# Side-chain edits to a nanobody against a DUF3969 family protein

The target is a DUF3969 family protein from Gammaproteobacteria.

Target sequence: MKLCYSIDKEQAEKFIDLFLLGTLFALKKKLISIDEAEGFIFKPKIANLLSQNKFTNELSSLIMDGCELEDYESLLPDKLENRIDELLVNLVNMIKNQSEFGRTVNKNITIE

Starting nanobody, numbered sequentially along the chain: QVQLQESGGGLVQPGGSLRLSCAASGRVNASQLKSWFRQAPGKEREFVAVAAHNPGHDFYADSVQGRFTVSRDDAKNTVYLQMNSLKPEDTAVYYCAIISSVVVGAVFTYWGQGTQVTVSA

The two are predicted to dock like this:
Amino acid sequence: MKLCYSIDKEQAEKFIDLFLLGTLFALKKKLISIDEAEGFIFKPKIANLLSQNKFTNELSSLIMDGCELEDYESLLPDKLENRIDELLVNLVNMIKNQSEFGRTVNKNITIE
Amino acid sequence: QVQLQESGGGLVQPGGSLRLSCAASGRVNASQLKSWFRQAPGKEREFVAVAAHNPGHDFYADSVQGRFTVSRDDAKNTVYLQMNSLKPEDTAVYYCAIISSVVVGAVFTYWGQGTQVTVSA
């Protein structure tokens, strides 16, 4: 059984930004580990896929920064929380630059 | 088999500059060759720098921030460390490293032979 969420590309950037906002905030509040965030979204393969499909460079760059949070945890643990906060600030600015869609989000959701 | 070879070390006066290079041969994932460490006599190896995937997002130990610049050339499997404003405290053997993140939580680091940097008046 799979949850399938499809959304028109015009609105997909904001959808991914909102997913990232939830993921980074969950990291900040220690609700998930960096390992689990990598399981969901912080993968170089995902950043490459988005870049190859004309999503913004800011989006793929943020995902790659997220992939490198494990290096902060290992090498500069005292700076990890500040780095997460920096990514959150960048993401908030990215969302502010996205169009407001109101209630009209062109999506299809299936359970397969 | 992976072989790492550092070069560019030497003797320099305080305030001087050196540029280190580390070339990898063999089976190396370019994304793994991104880091520099150093070891002073009688001390443990310490982190110096990591070249991030995004340009300008590299990160450094506090002791070298603003003085050292890391970079890499993935096409040549080479990582560089530009060291400016060198201090006697920077005297150490410098190593490039492959940092490997593993799914089961063990981190492996492979080291080169090292290159000596000596900063003395």

All structures and changes in binding are predicted, not measured.

## 1. N54S

Applied to the starting binder, our first reference, N54S is predicted to be highly detrimental to binding. In CDR2, N54 rests against target S61 and hydrogen-bonds to its backbone and to target D65. Serine may be too short to bridge the two, although the candidate has no reliable pose to confirm this.

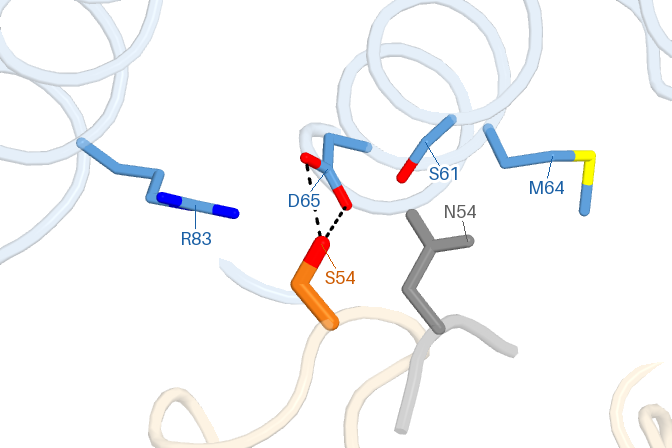
N54S near target S61, M64, D65 and R83, with the old side chain gray, the new one orange and target residues blue. Dashes in these pictures mark polar contacts in a single prediction; the discussion ignores those that don't recur across predictions.

## 2. N54G

After N54G, the binder is predicted to bind far more loosely. Glycine has no side chain to reach target S61 or D65, and it makes the loop more flexible. Either effect could explain why no convincing complex emerges.

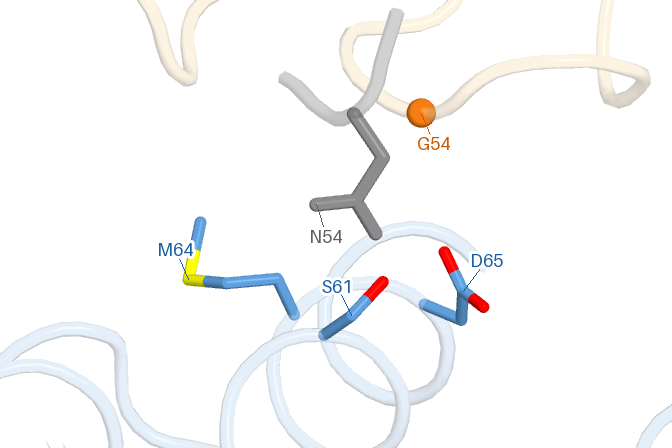
N54G beside target S61, M64 and D65.

## 3. K34R

The edit is K34R, and the predicted effect is a much looser hold on the target. K34, in CDR1, forms a salt bridge with target D71. Arginine keeps the charge, yet the candidate cannot be placed reliably, so a positive charge here appears insufficient in itself.

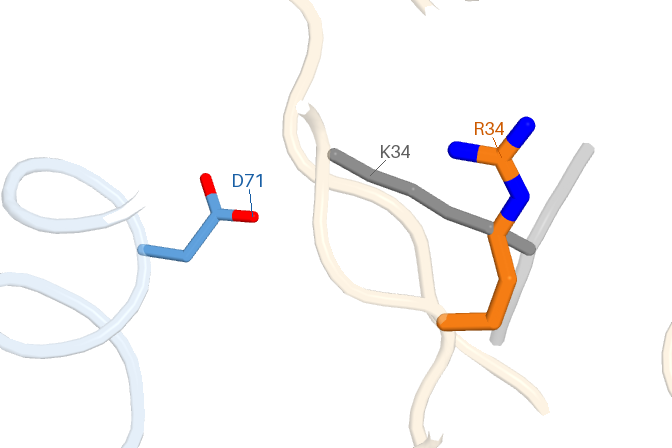
K34R beside target D71.

## 4. F59P and S101D

Owing to F59P and S101D, the modelled complex weakens greatly. In the reference, F59 of CDR2 lies against target D71, Y72 and L76, while S101 of CDR3 hydrogen-bonds to target E70. Proline removes the aromatic ring and aspartate brings like charges together, so either could be responsible.

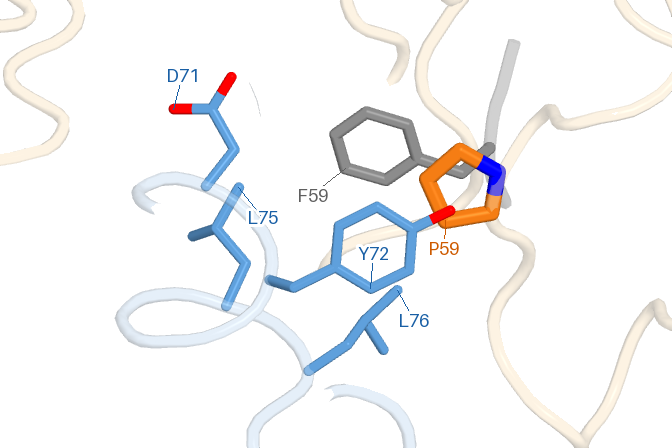
F59P with target D71, Y72, L75 and L76.

## 5. H53F

The H53F candidate's predicted affinity is about the same as that of the reference. Like histidine, phenylalanine at this CDR2 position touches target M64 and bonds through its backbone to target E68, suggesting that the ring nitrogens are dispensable. Binder K34 gains a salt bridge to target E68 without evident benefit, and the edit is not kept.

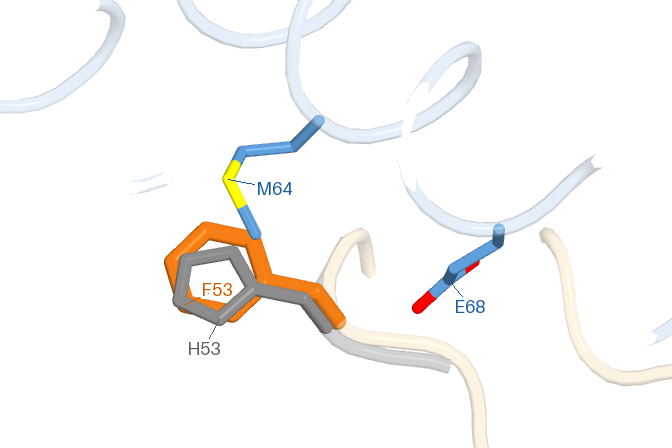
H53F beside target M64 and E68.

## 6. H53Y and N54S

Versus the reference, the candidate with H53Y and N54S is expected to be much the weaker binder. Tyrosine could still offer target M64 a ring, but its placement is uncertain. N54S alone already produces a large predicted loss, so little can be learned about the tyrosine.

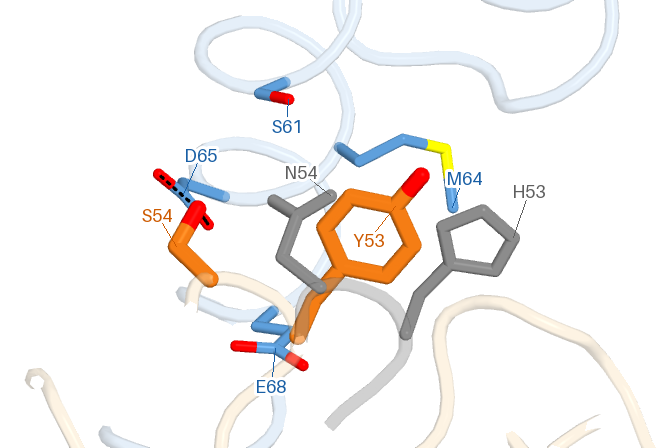
H53Y and N54S with target S61, M64, D65 and E68.

## 7. A52L and N54W

Together, A52L and N54W are predicted to harm binding severely. A52, in CDR2, only grazes target E68, and leucine may need more room than is available. Tryptophan replaces the compact amide linking target S61 and D65 with a bulky ring. Crowding is plausible at either site.

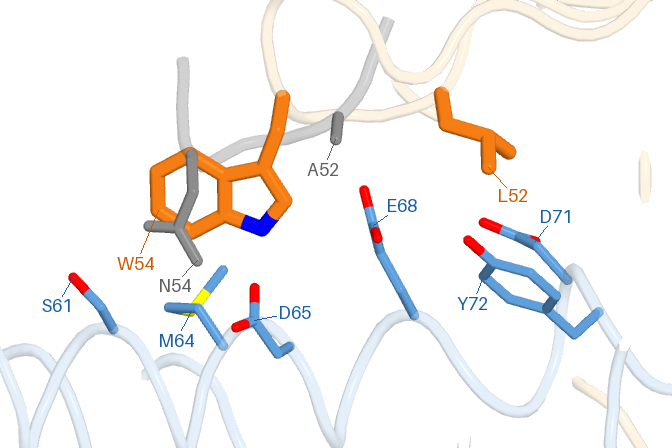
A52L and N54W with target S61, M64, D65, E68, D71 and Y72.

## 8. N54G and H57P

After N54G and H57P, computed binding is far looser. H57, also in CDR2, leans on target D65 and hydrogen-bonds to it, so the pair removes both side chains that bond to this carboxylate. Since N54G is damaging alone, any added cost of proline remains unknown.

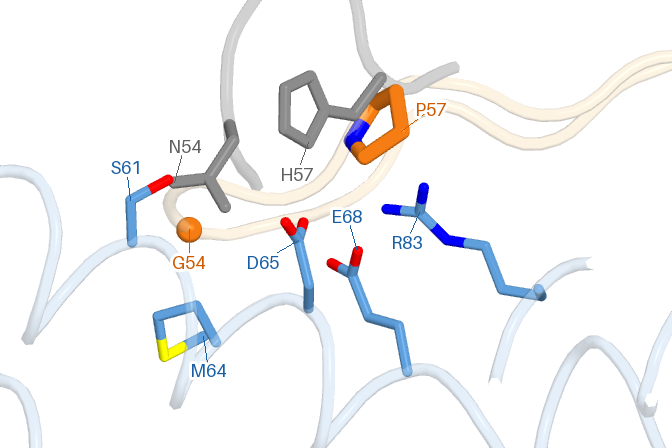
N54G and H57P, laid onto the reference pose, with target S61, M64, D65, E68 and R83.

## 9. K34V

With K34V, the binder's predicted hold on the target is much looser. Valine cannot form the salt bridge to target D71, but charge need not be the explanation, since arginine also fares badly. Side-chain shape may matter, though neither candidate gives a dependable structure to show how.

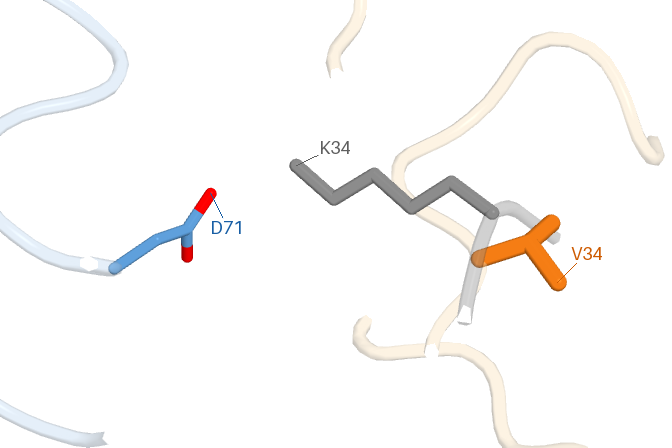
K34V, laid onto the reference pose, beside target D71.

## 10. N54Q

Owing to N54Q, the complex is predicted to weaken sharply. Glutamine retains the amide that serves target S61 and D65 but carries it one methylene farther out. Alongside serine and glycine, this suggests that the site needs both the polar group and the particular reach of asparagine.

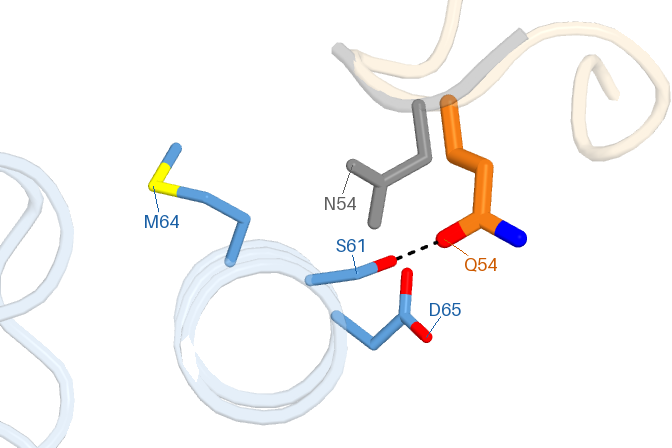
N54Q beside target S61, M64 and D65.

## 11. A52G

The A52G candidate's computed affinity is far below that of the reference. Alanine's marginal contact with target E68 does not explain so large a loss. Its methyl group may instead help hold CDR2 in shape.

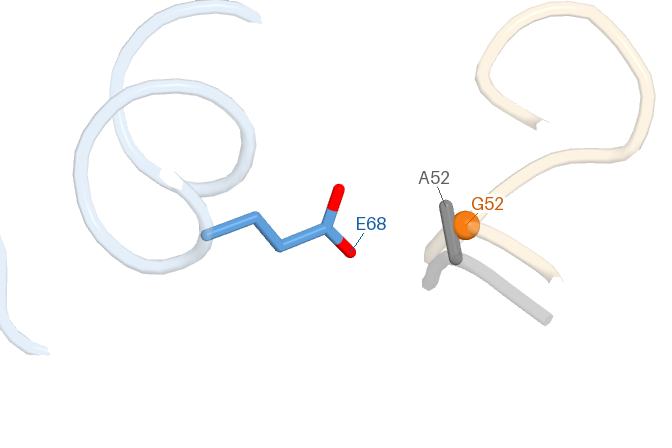
A52G beside target E68.

## 12. H57Y and F59N

Against the reference, the candidate with H57Y and F59N is predicted to be by far the weaker binder. Tyrosine may not reproduce histidine's hydrogen bond to target D65, and asparagine offers target Y72 and L76 much less nonpolar surface than phenylalanine. The two effects cannot be separated.

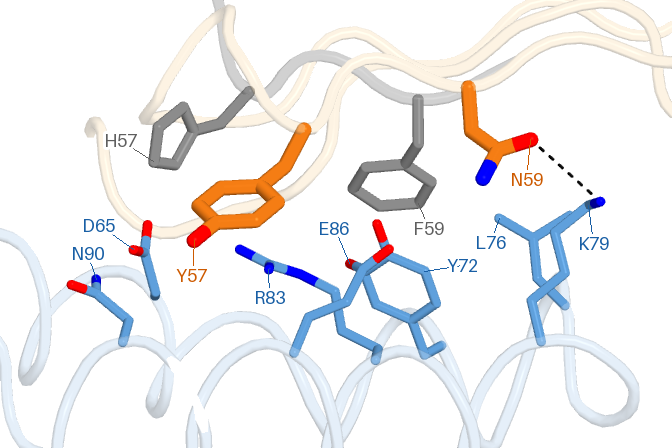
H57Y and F59N with target D65, Y72, L76, K79, R83, E86 and N90.

## 13. K34R and S101E

Applied to this binder, K34R and S101E are predicted to be strongly detrimental. Glutamate replaces a hydrogen-bond partner of target E70 with a like charge, which could repel it. However, K34R alone is enough for a large loss.

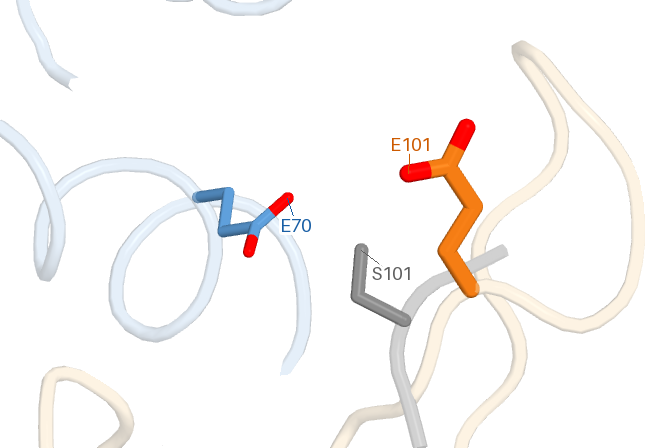
S101E beside target E70.

## 14. F59K and S101R

After F59K and S101R, the binder is expected to bind more loosely. R101 lies against target E70 and forms a salt bridge with it, and binder V50 gains contact with target L75. K59 still touches target Y72 and L76 but no longer D71. Losing the aromatic ring may outweigh the gains, although neither edit is tested alone. The starting design remains the reference.

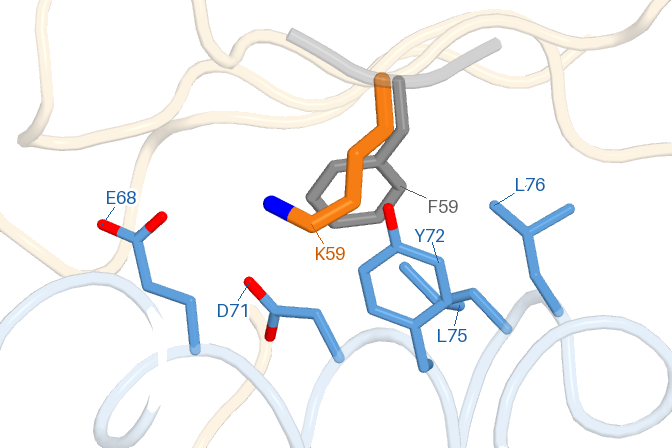
F59K with target E68, D71, Y72, L75 and L76.

## 15. V102R and V103Y

The edits are V102R and V103Y, and the predicted effect is a tighter hold. Neither CDR3 valine makes lasting contact with the target. R102 now forms salt bridges with target D35, E70 and E73, also resting on E70 and bonding to it through the binder backbone, while Y103 meets target P44.

Arginine suits this acidic cluster, and aromatic rings pack well against proline, so both edits may contribute. This candidate becomes the reference.

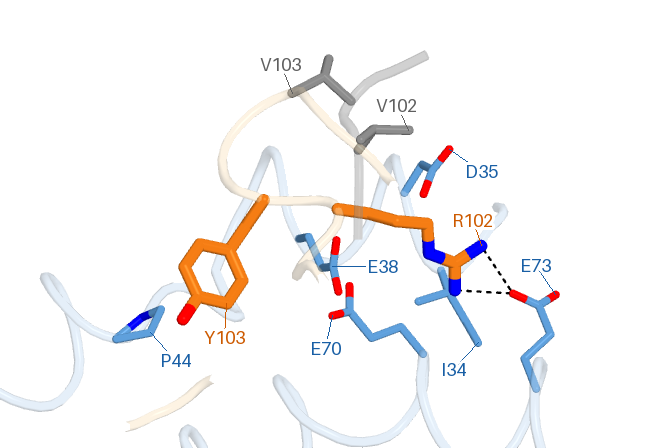
V102R and V103Y, with the old binder laid onto the new pose, near target I34, D35, E38, P44, E70 and E73.

## 16. S100A and Y103N

Owing to S100A and Y103N, the modelled complex strengthens. In CDR3, S100 only brushes target E70, and A100 has no persistent contact. N103 trades tyrosine's packing on target P44 for contact with target E38 and hydrogen bonds to the backbone of target F42 and C67. Meanwhile, binder R102 loses its contacts with target E70.

A small amide able to approach the target's main chain plausibly outweighs these losses, though an effect of alanine cannot be excluded. Both edits are carried forward.

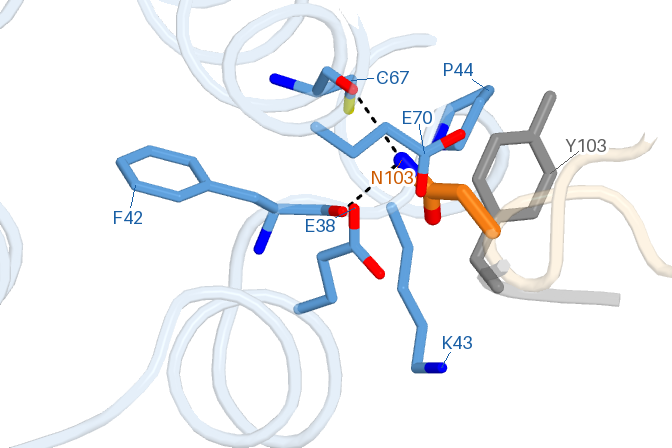
Y103N with target E38, F42, K43, P44, C67 and E70.

## 17. K34Y

The K34Y candidate's predicted affinity is higher than that of the reference. The salt bridge to target D71 disappears, and Y34 makes no stable target contact of its own. Elsewhere, binder S31 meets target P44, binder L33 meets target E68, and the backbone of binder R102 regains its hydrogen bond to target E70.

The benefit therefore seems indirect: tyrosine may support the neighbouring loops in a way arginine and valine do not, although those edits were made with a different CDR3. K34Y joins the reference.

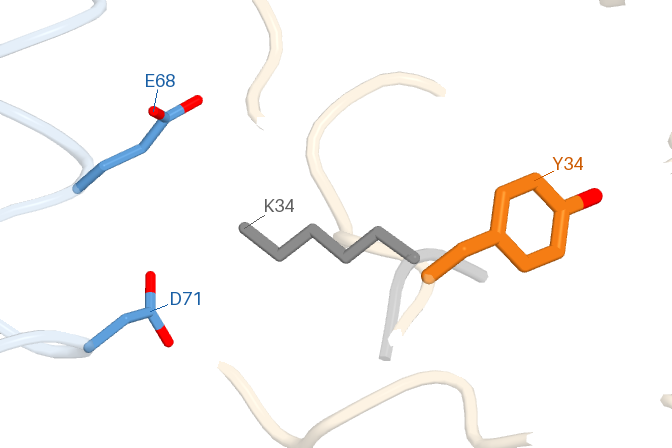
K34Y beside target E68 and D71.

## 18. N54D and F59L

Versus the reference, the candidate with N54D and F59L is predicted to be a far weaker binder, and its pose is unresolved. Aspartate matches asparagine in size but lacks its hydrogen-bond donor and puts a negative charge near target D65. Leucine stays hydrophobic but offers no flat ring to target D71, Y72 and L76. Either could be costly, and neither is kept.

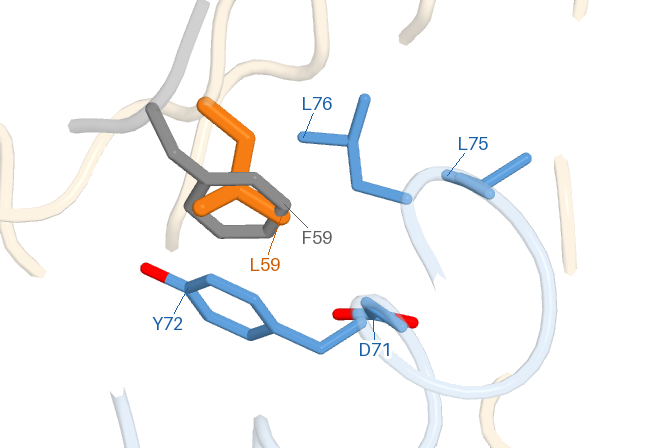
F59L with target D71, Y72, L75 and L76.

## 19. H57P and N103Y

In combination, H57P and N103Y are predicted to be very harmful to binding. Proline removes the hydrogen bond to target D65 and constrains CDR2, while tyrosine replaces the amide that touches target E38 and bonds to the backbone of target F42. Candidate 15 tolerates Y103, which casts suspicion on proline without isolating it. The reference is unchanged.

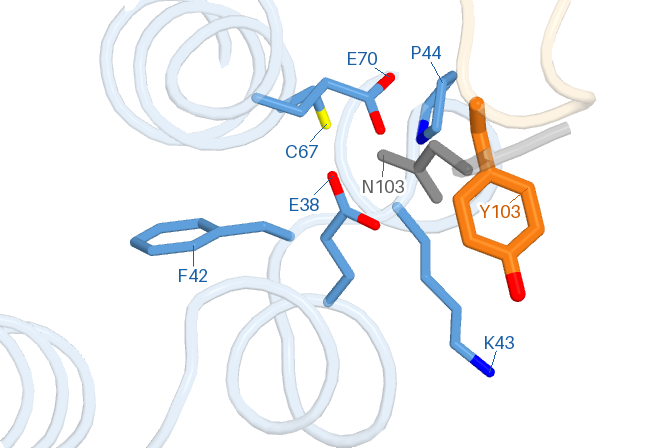
N103Y with target E38, F42, K43, P44, C67 and E70.

## The final design and what the target favors

The best design is candidate 17, which carries K34Y, S100A, V102R and V103N relative to the start. It is predicted to bind far better than the starting nanobody, and its interface is modelled with confidence.

Final sequence: QVQLQESGGGLVQPGGSLRLSCAASGRVNASQLYSWFRQAPGKEREFVAVAAHNPGHDFYADSVQGRFTVSRDDAKNTVYLQMNSLKPEDTAVYYCAIIASRNVGAVFTYWGQGTQVTVSA

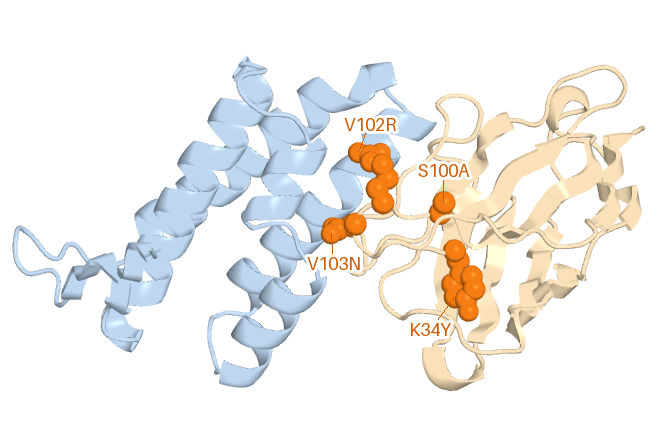
The final complex, with the target pale blue, the binder pale orange and side chains that differ from the start as orange spheres.

The predictions favor a binder that meets this largely acidic, helical surface with well-placed hydrogen-bond donors. In CDR2, that means asparagine at 54 for target S61 and D65, with alanine at 52 and a ring, histidine or phenylalanine, at 53 against target M64. Keeping binder H57 for target D65 and binder F59 for target Y72 and L76 also appears favorable, though only paired edits test them. Framework F37 and F47 together cover target L75 and L76, and framework D62 pairs with target K79, but these positions are untested.

In CDR3, the favored combination has serine at 101 for target E70, arginine at 102 for target D35 and E73, and asparagine at 103 for the backbone of target F42, alongside alanine at 100. Binder I99 and V104 add packing on target D71 and P44, respectively. In CDR1, tyrosine at 34 is preferred to the salt-bridging lysine, at least with this CDR3.

The predictions argue against shortening or lengthening binder N54, against glycine at 52, and against arginine or valine at 34. Less certainly, because the evidence comes from paired edits, they also disfavor proline at 57 or 59 and acidic side chains at 54 or 101, where the target already presents carboxylates.